# Designing a nanobody against RGS20

The target is the RGS domain of human Regulator of G-protein signaling 20 (RGS20).

Target sequence: SFDKLMVTPAGRNAFREFLRTEFSEENMLFWMACEELKKEANKNIIEEKARIIYEDYISILSPKEVSLDSRVREVINRNMVEPSQHIFDDAQLQIYTLMHRDSYPRFMNSAVYKDLL

Starting nanobody, numbered sequentially rather than by an antibody scheme: QVQLVESGGALVQPGGSLRLSCAASGFTFSEGTMRWYRQAPGKEREWVATIILSDGEAAYEDSVKGRFTISRDDARNTVYLQMNSLKPEDTAVYYCAKVTRKYGLIRKTLSWGQGTQVTVSS

Co-folded model of the target and the binder:
């Protein structure tokens, strides 16, 4: 299943390789960065990591920008004043859902997946 | 349908200047972002600059910052890349790109132009 693929290092690496062939690796990278942010307890580290994630994946100026609806983006923008470890949770879910519905079915039919088995 | 046509590529000497143009159609020009990329022989296509079409805010890859300027002309639906202090390592085919969404999907894709060749050599 997609959930099982995403929790294993081998699964994530194979899926990243596939996403690179579709020019959408940033979706996986964003998801992974958000997972790491959730594990943080230090307020200063949370703020630093949130700023890096924003600049790399949320800013529409970034070449690694992920595709989010405007409402989710607006909420993030407002919350960047004092970001929490959960600031990107809605965006992360949206990107996870996109990968599951769009990229994953094609991955399951790819040579990368067959080599993983 | 997004259509992008690059022009202005030429042979120039090191230290010279060149302005590339990207004529755009098939979308509302005041919305979204456009980018310049370049591809040197035997290398992967790399990001150069981004512009937000609504307000002109821009960002640049580190090696071109201070030398290249991305801009727009809303009247002509055209994005420009002004390249100053050109170096031999700037030699590449330059592409403009528009970030678009596929109808019925929320994933982004890039629409590309055909490219224009820039050669910097003495």
């Amino acid at each position: 299943s997609f959930d099982k693929l995403m929790v294993t290092p081998a699964g994530r690496n194979a899926f990243r390789e596939f996403l690179r062939t579709e020019f959408s690796e940033e979706n996986m990278l964003f998801w992974m960065a958000c997972e790491e942010l959730k594990k943080e307890a230090n307020k200063n580290i949370i703020e630093e990591k949130a700023r890096i994630i924003y600049e790399d994946y949320i800013s529409i100026l970034s070449p690694k920008e992920v595709s989010l609806d405007s409402r989710v983006r607006e909420v993030i923008n407002r919350n960047m004043v004092e970001p929490s470890q959960h600031i990107f949770d809605d965006a992360q879910l949206q990107i996870y859902t996109l990968m599951h519905r769009d990229s994953y079915p094609r991955f399951m039919n790819s040579a990368v997946y067959k080599d993983l088995l | 349908q997004v259509q992008l046509v690059e022009s202005g590529g030429a042979l120039v000497q090191p230290g010279g200047s060149l302005r590339l143009s990207c004529a755009a159609s098939g979308f509302t020009f005041s919305e979204g972002t456009m980018r310049w990329y370049r591809q040197a022989p035997g290398k992967e296509r790399e990001w150069v600059a981004t512009i937000i079409l609504s307000d002109g805010e821009a960002a640049y890859e580190d090696s071109v910052k201070g030398r290249f300027t991305i801009s727009r002309d809303d009247a002509r639906n055209t994005v420009y890349l002004q390249m100053n202090s050109l170096k031999p390592e700037d030699t590449a085919v330059y592409y403009c790109a528009k970030v678009t969404r596929k109808y019925g999907l929320i994933r982004k894709t890039l629409s590309w132009g055909q490219g224009t060749q820039v050669t910097v050599s003495s």

All structures and binding effects described here are computed predictions, not measurements.

## 1. Mutant I106L

Problem: The starting nanobody is the first template, the best design so far. What does I106L in its CDR3 loop do?

Solution: I106L is expected to make little difference, so Ile106 stays. Leucine keeps the backbone hydrogen bond to target Ser67, while its side chain rests against target Asp69 instead of Leu98. The backbone of binder Leu105 gains a hydrogen bond to target Arg101.

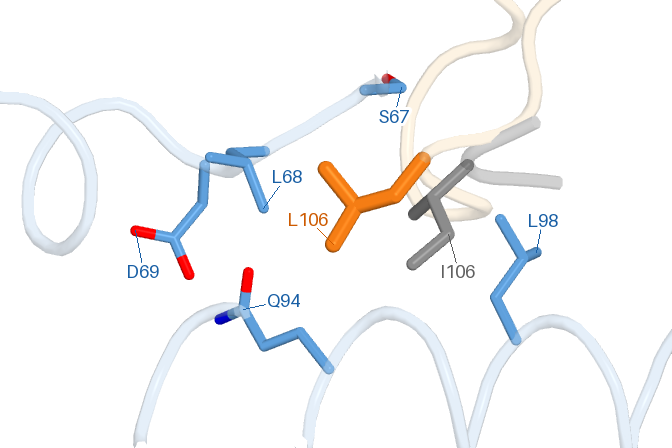
I106L, with the old side chain in gray, the new one in orange, and target residues including Ser67, Asp69 and Leu98 in blue. Each close-up shows one of several predicted models, with close polar atoms joined by dashes; only those that persist from model to model count as bonds in the text.

## 2. Mutant R107Y

Problem: How does the binder fare with R107Y in CDR3?

Solution: R107Y is expected to hurt and is dropped. Binder Arg107 lies against target Asp102 and forms a salt bridge with it, despite the nearby positive charge of target Arg106. Tyrosine cannot make that bridge, a possible cause, but the mutant cannot be placed reliably on the target, so its contacts are unknown.

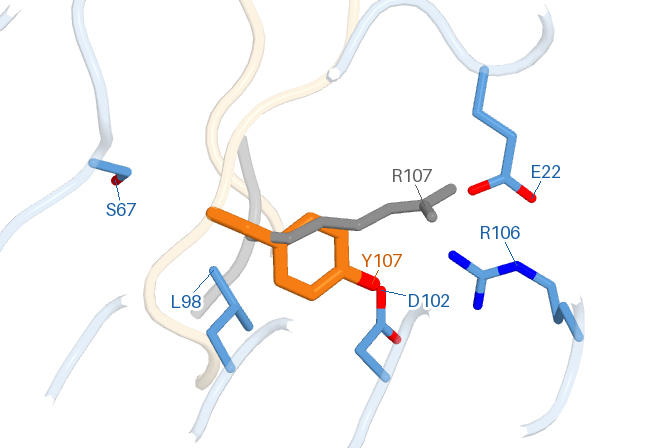
R107Y with target residues including Asp102 and Arg106.

## 3. Mutant A58T

Problem: What follows from A58T in CDR2?

Solution: The prediction is that A58T probably hurts, and Ala58 remains. Either side chain only grazes target Leu61. Elsewhere, binder Glu57 leaves Leu61 and binder Arg101 loses its hydrogen bond to target Ser67, while binder Arg45 and Ile106 gain packing. These mixed changes offer no clear explanation.

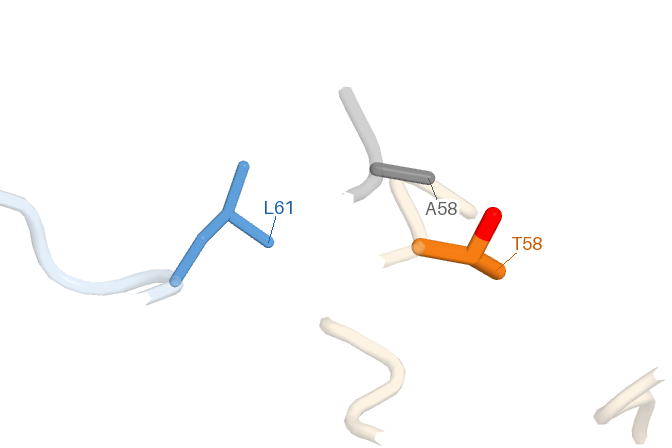
A58T with target Leu61.

## 4. Mutant I52A

Problem: What happens when I52A shortens a CDR2 side chain?

Solution: I52A is expected to help, and this mutant becomes the template. Isoleucine presses against target Ile60 and Leu61, whereas alanine hardly reaches them. Less contact does not itself explain a gain, though the larger side chain may crowd this target loop.

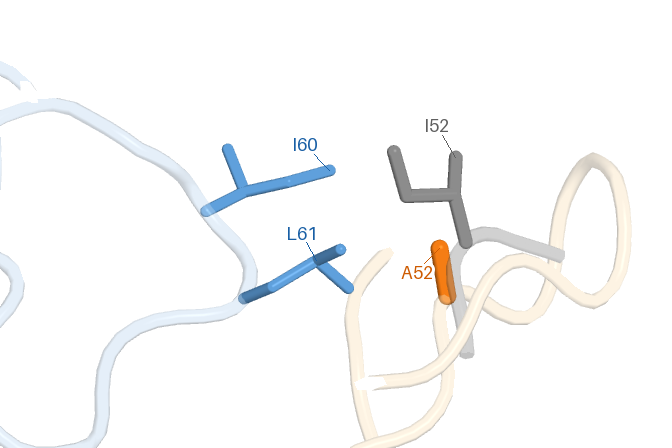
I52A with target Ile60 and Leu61.

## 5. Mutant I106G

Problem: What is the effect of removing a CDR3 side chain with I106G?

Solution: No real change is expected, and the template stands. Glycine retains the backbone hydrogen bond to target Ser67 but gives up packing against target Leu98. Binder Leu105 now meets target Thr97, Leu98 and Arg101, which may compensate.

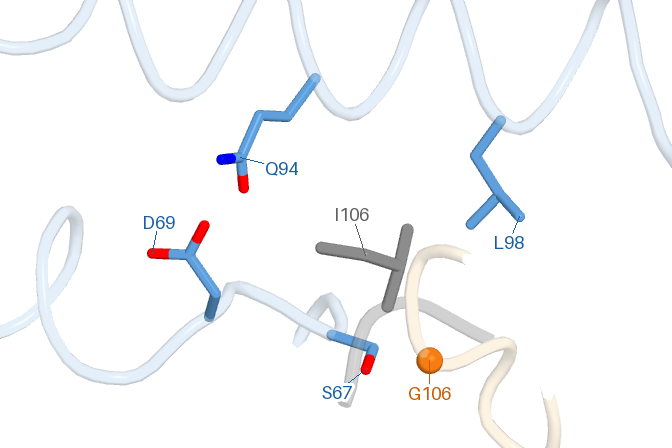
I106G with target residues including Ser67 and Leu98.

## 6. Mutant T33V

Problem: Does it matter when T33V swaps a hydroxyl for a methyl group in CDR1?

Solution: T33V is expected to be neutral and is not adopted. Both side chains sit against target Ile60, suggesting that their shared shape matters more than the hydroxyl. Binder Lys108 gains a salt bridge to target Glu65, while binder Glu57 loses touch with target Leu61.

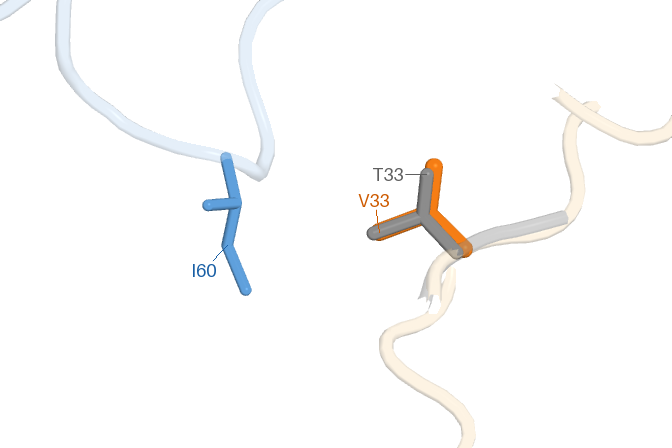
T33V with target Ile60.

## 7. Mutant K102D

Problem: How does the charge reversal K102D in CDR3 turn out?

Solution: The reversal is expected to hurt, so Lys102 is kept. Neither residue contacts the target consistently, which points to an indirect effect, perhaps on loop shape. Binder Arg35 loses its packing and backbone-directed hydrogen bond at target Pro63, although binder Arg101 and Tyr103 find new contacts.

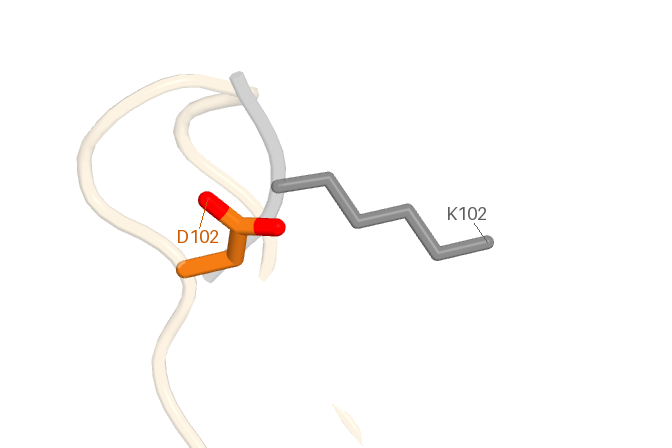
K102D, with no target residue near enough to draw.

## 8. Mutant L110D

Problem: What does L110D do near the end of CDR3?

Solution: L110D is expected to hurt and is set aside. Binder Leu110 rests on target Phe23, while aspartate finds no lasting partner. A short, charged side chain is probably a poor replacement for a hydrophobic one beside this aromatic ring.

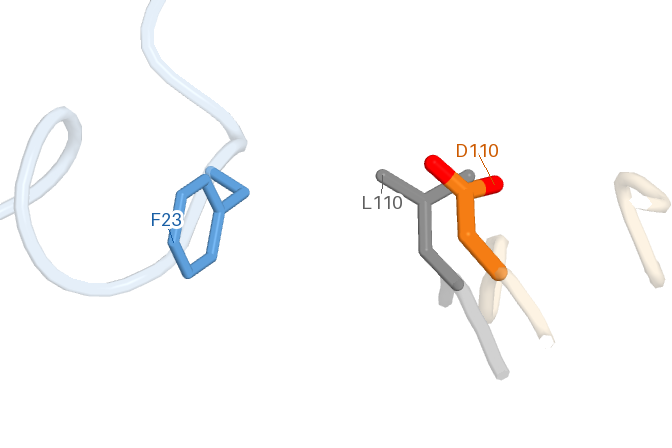
L110D with target Phe23.

## 9. Mutant R101Y

Problem: What comes of R101Y in the binder's CDR3?

Solution: It is expected neither to help nor to hurt, so arginine stays. Binder Arg101 makes a salt bridge with target Glu65 and a hydrogen bond to Ser67, but lies near the positive target Arg73. Tyrosine hydrogen-bonds to Glu65 and leans on Ser67. Relief from repulsion may offset the lost bridge.

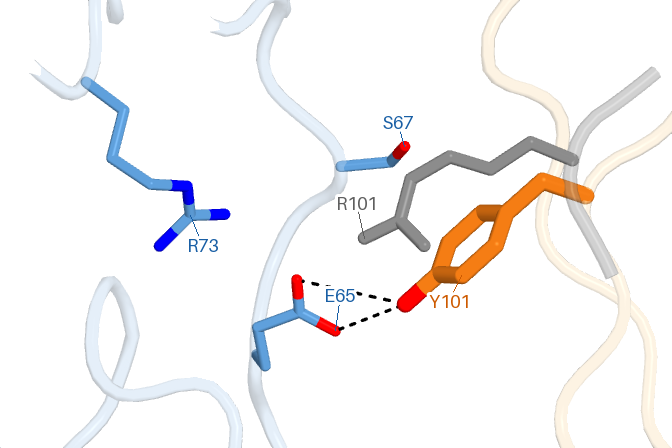
Binder R101Y with target Glu65, Ser67 and Arg73.

## 10. Mutant I106M

Problem: How does I106M, with its longer, flexible side chain, compare with the template?

Solution: Predicted binding is about the same, and Ile106 is retained. Methionine reaches target Leu68, Asp69 and Gln94 in place of Leu98. The backbone hydrogen bond to target Ser67 survives, as with leucine and glycine, which may explain this position's tolerance.

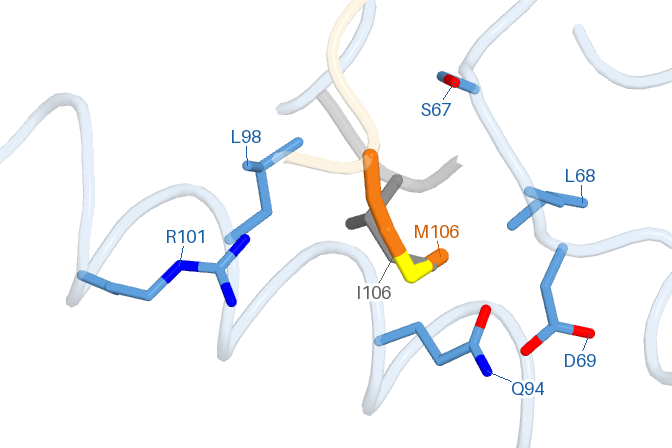
I106M with target residues including Ser67, Leu68, Asp69 and Gln94.

## 11. Mutant K108R

Problem: What happens when K108R exchanges one positive CDR3 residue for another?

Solution: The exchange is expected to hurt and is not carried forward. Both residues form a salt bridge with target Glu26, but lysine hydrogen-bonds to the backbone of target Glu65 and arginine to that of Phe23. The bulkier charged group may fit poorly beside the Glu65 loop.

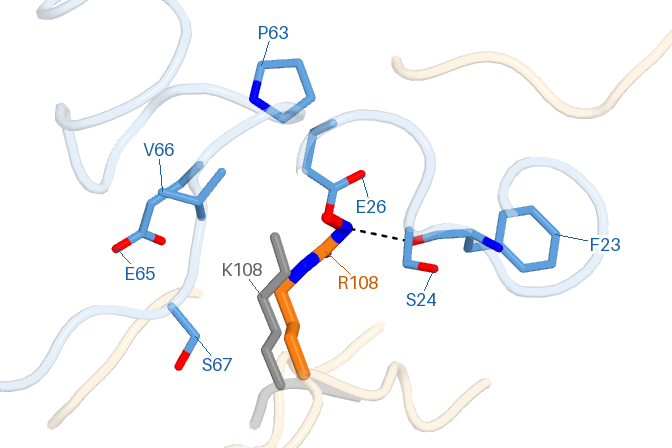
K108R with target residues including Phe23, Glu26 and Glu65.

## 12. Mutant T50L

Problem: What is the result of T50L in CDR2?

Solution: Little effect is expected, leaving the template as it is. Binder Thr50 touches target Leu61 and hydrogen-bonds to its backbone. Leucine cannot make that bond but packs against both Leu61 and target Pro63, and this wider nonpolar contact may make up the difference.

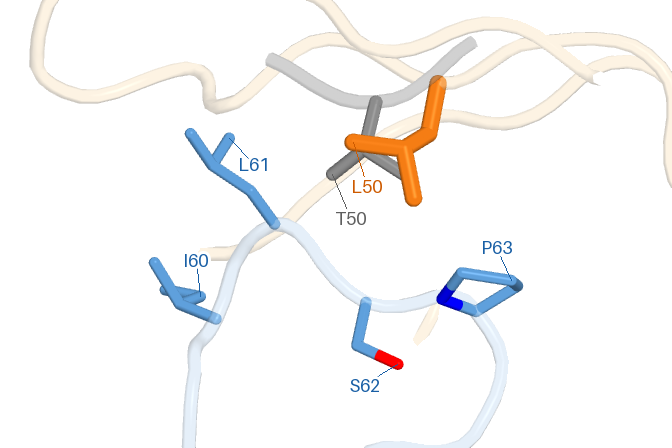
T50L with target Ile60, Leu61, Ser62 and Pro63.

## 13. Mutant T50I

Problem: How does T50I fare at the same position?

Solution: T50I is expected to hurt slightly, so Thr50 stays. Isoleucine still touches target Leu61 but loses the hydrogen bond without gaining leucine's contact with target Pro63, which may be what separates the two. Binder Thr33 also comes away from target Ile60.

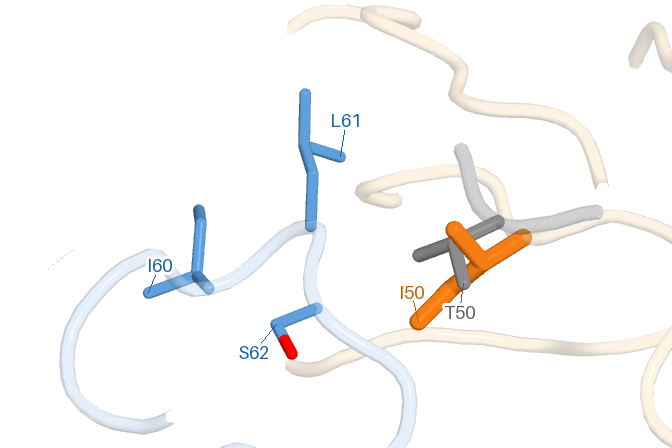
T50I with target Ile60, Leu61 and Ser62.

## 14. Mutant K108I

Problem: What happens when K108I puts a branched, nonpolar residue in CDR3?

Solution: K108I is expected to help and joins I52A in the template. The salt bridge to target Glu26 and the hydrogen bond to the Glu65 backbone give way to packing against target Glu65 and Ser67. The binder shifts position: its Arg101 now lies against target Ile60 and Glu65 and hydrogen-bonds to the Ile60 backbone, while its Arg107 stops packing against target Asp102. Taken with K108R, this suggests that a compact nonpolar residue suits the site better than a long positive one, possibly by allowing the shift.

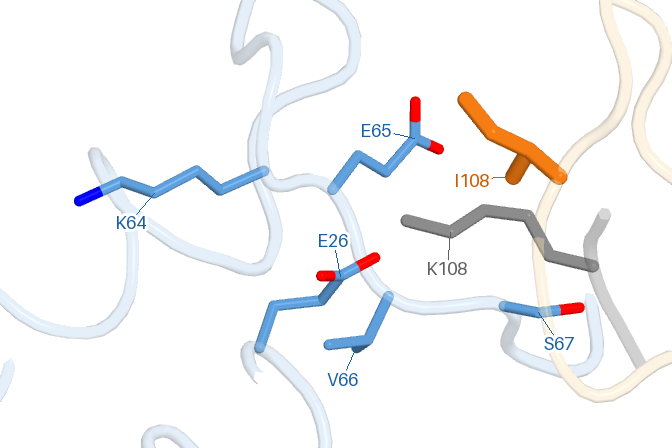
K108I with target residues including Glu26, Glu65 and Ser67.

## 15. Mutant A58Y

Problem: What does A58Y do by adding an aromatic ring to CDR2?

Solution: A58Y is expected to leave binding much as it is, and Ala58 remains. Despite its size, tyrosine only brushes target Leu61, as alanine does. Binder Ala52 and Glu57 gain contact with target Ile60 and Leu61, respectively, without evident benefit.

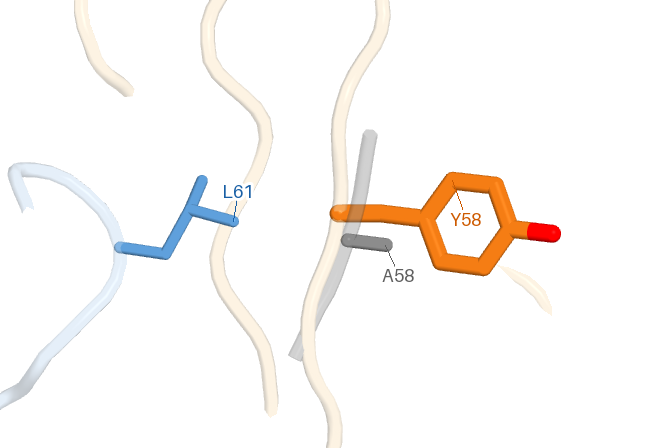
A58Y with target Leu61.

## 16. Mutant Y103R

Problem: How does the binder respond to Y103R in CDR3?

Solution: Y103R is expected to help slightly and enters the template. Binder Tyr103 lies against target Asp69, and arginine keeps that contact while adding a salt bridge. Pairing opposite charges at an existing contact plausibly accounts for the small gain.

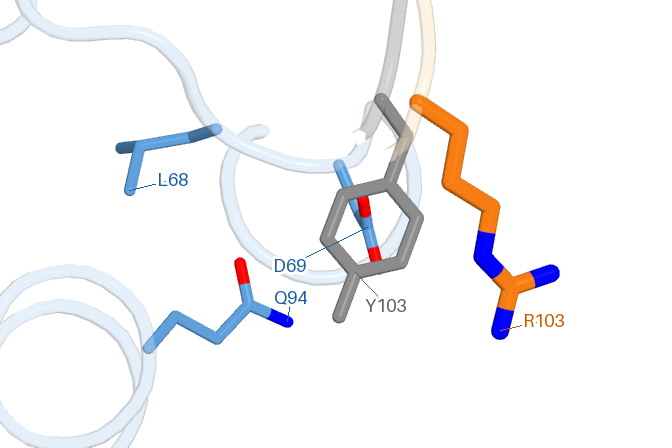
Y103R with target Leu68, Asp69 and Gln94.

## 17. Mutant G104Y

Problem: What is the effect of G104Y at the neighbouring CDR3 position?

Solution: This substitution is expected to hurt, so Gly104 stays. Glycine makes only glancing contact with target Asp69, Leu98 and Arg101. Tyrosine adds a hydrogen bond from its backbone to target Arg101, but binder Arg107 loses contact with target Phe23. The loop may need glycine's small size or flexibility.

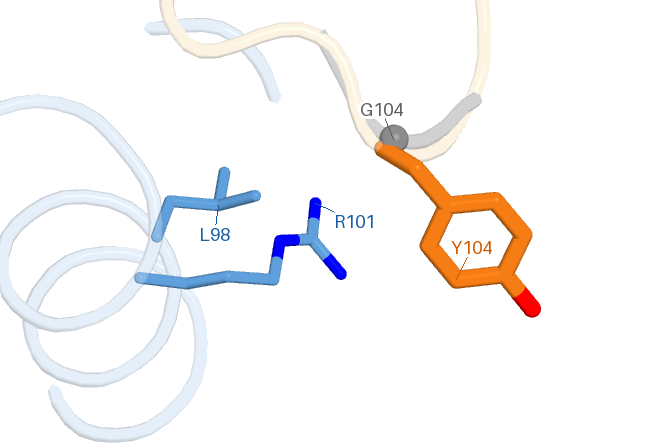
G104Y with target Leu98 and Arg101.

## 18. Mutant G104D

Problem: What happens when G104D places a negative charge there?

Solution: G104D is also expected to hurt and is discarded. Aspartate engages target Arg101 through packing, a salt bridge and a backbone hydrogen bond. However, binder Arg101 loses its packing against target Ile60 and Glu65, as does binder Arg103 against target Asp69. As with tyrosine, replacing glycine seems to cost the surrounding loop more than it gains locally.

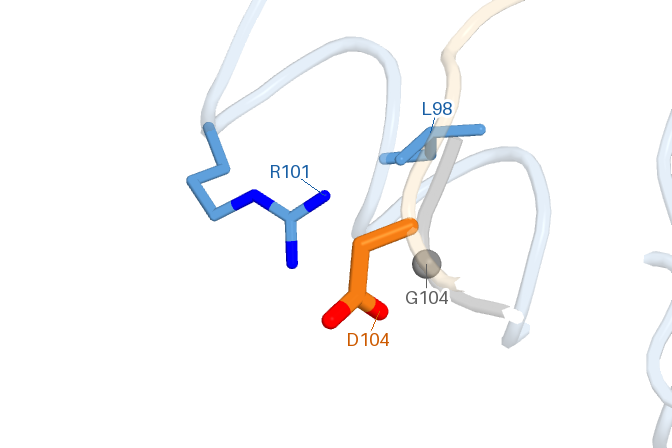
G104D with target Leu98 and Arg101.

## The final design

The best design carries I52A, Y103R and K108I. It is predicted to bind far better than the starting nanobody, with moderate confidence in the modelled interface.

Final sequence: QVQLVESGGALVQPGGSLRLSCAASGFTFSEGTMRWYRQAPGKEREWVATIALSDGEAAYEDSVKGRFTISRDDARNTVYLQMNSLKPEDTAVYYCAKVTRKRGLIRITLSWGQGTQVTVSS

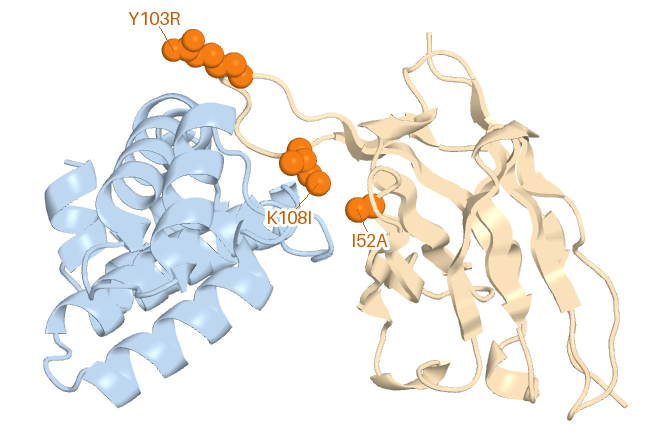
The final complex, with the target in pale blue, the binder in pale orange and the substituted side chains as orange spheres.

## What this target wants from a binder

The predictions favor a binder that holds the target loop from Ile60 to Asp69. Binder Thr50 and Ala59 cover target Leu61, binder Trp47 and Arg35 meet target Pro63, and binder Arg35 and Arg101 pair with target Glu65. Binder Leu105 and Ile106 make backbone hydrogen bonds to target Ser67 and Asn27, respectively. Ile106 also rests on the helix bearing target Leu98, Met99 and Asp102, and binder Arg107 lies against target Phe23.

On the binder, the predictions favor a small residue at 52, a branched nonpolar one at 108, glycine at 104 and, slightly, arginine at 103 opposite target Asp69. In earlier templates, position 106 tolerates varied side chains, 101 accepts tyrosine, and 50 accepts leucine a little more readily than isoleucine.

They disfavor aspartate at binder positions 102, 104 and 110, tyrosine at 104 and 107, arginine at 108 and probably threonine at 58. A new salt bridge appears worthwhile only when the surrounding contacts survive it.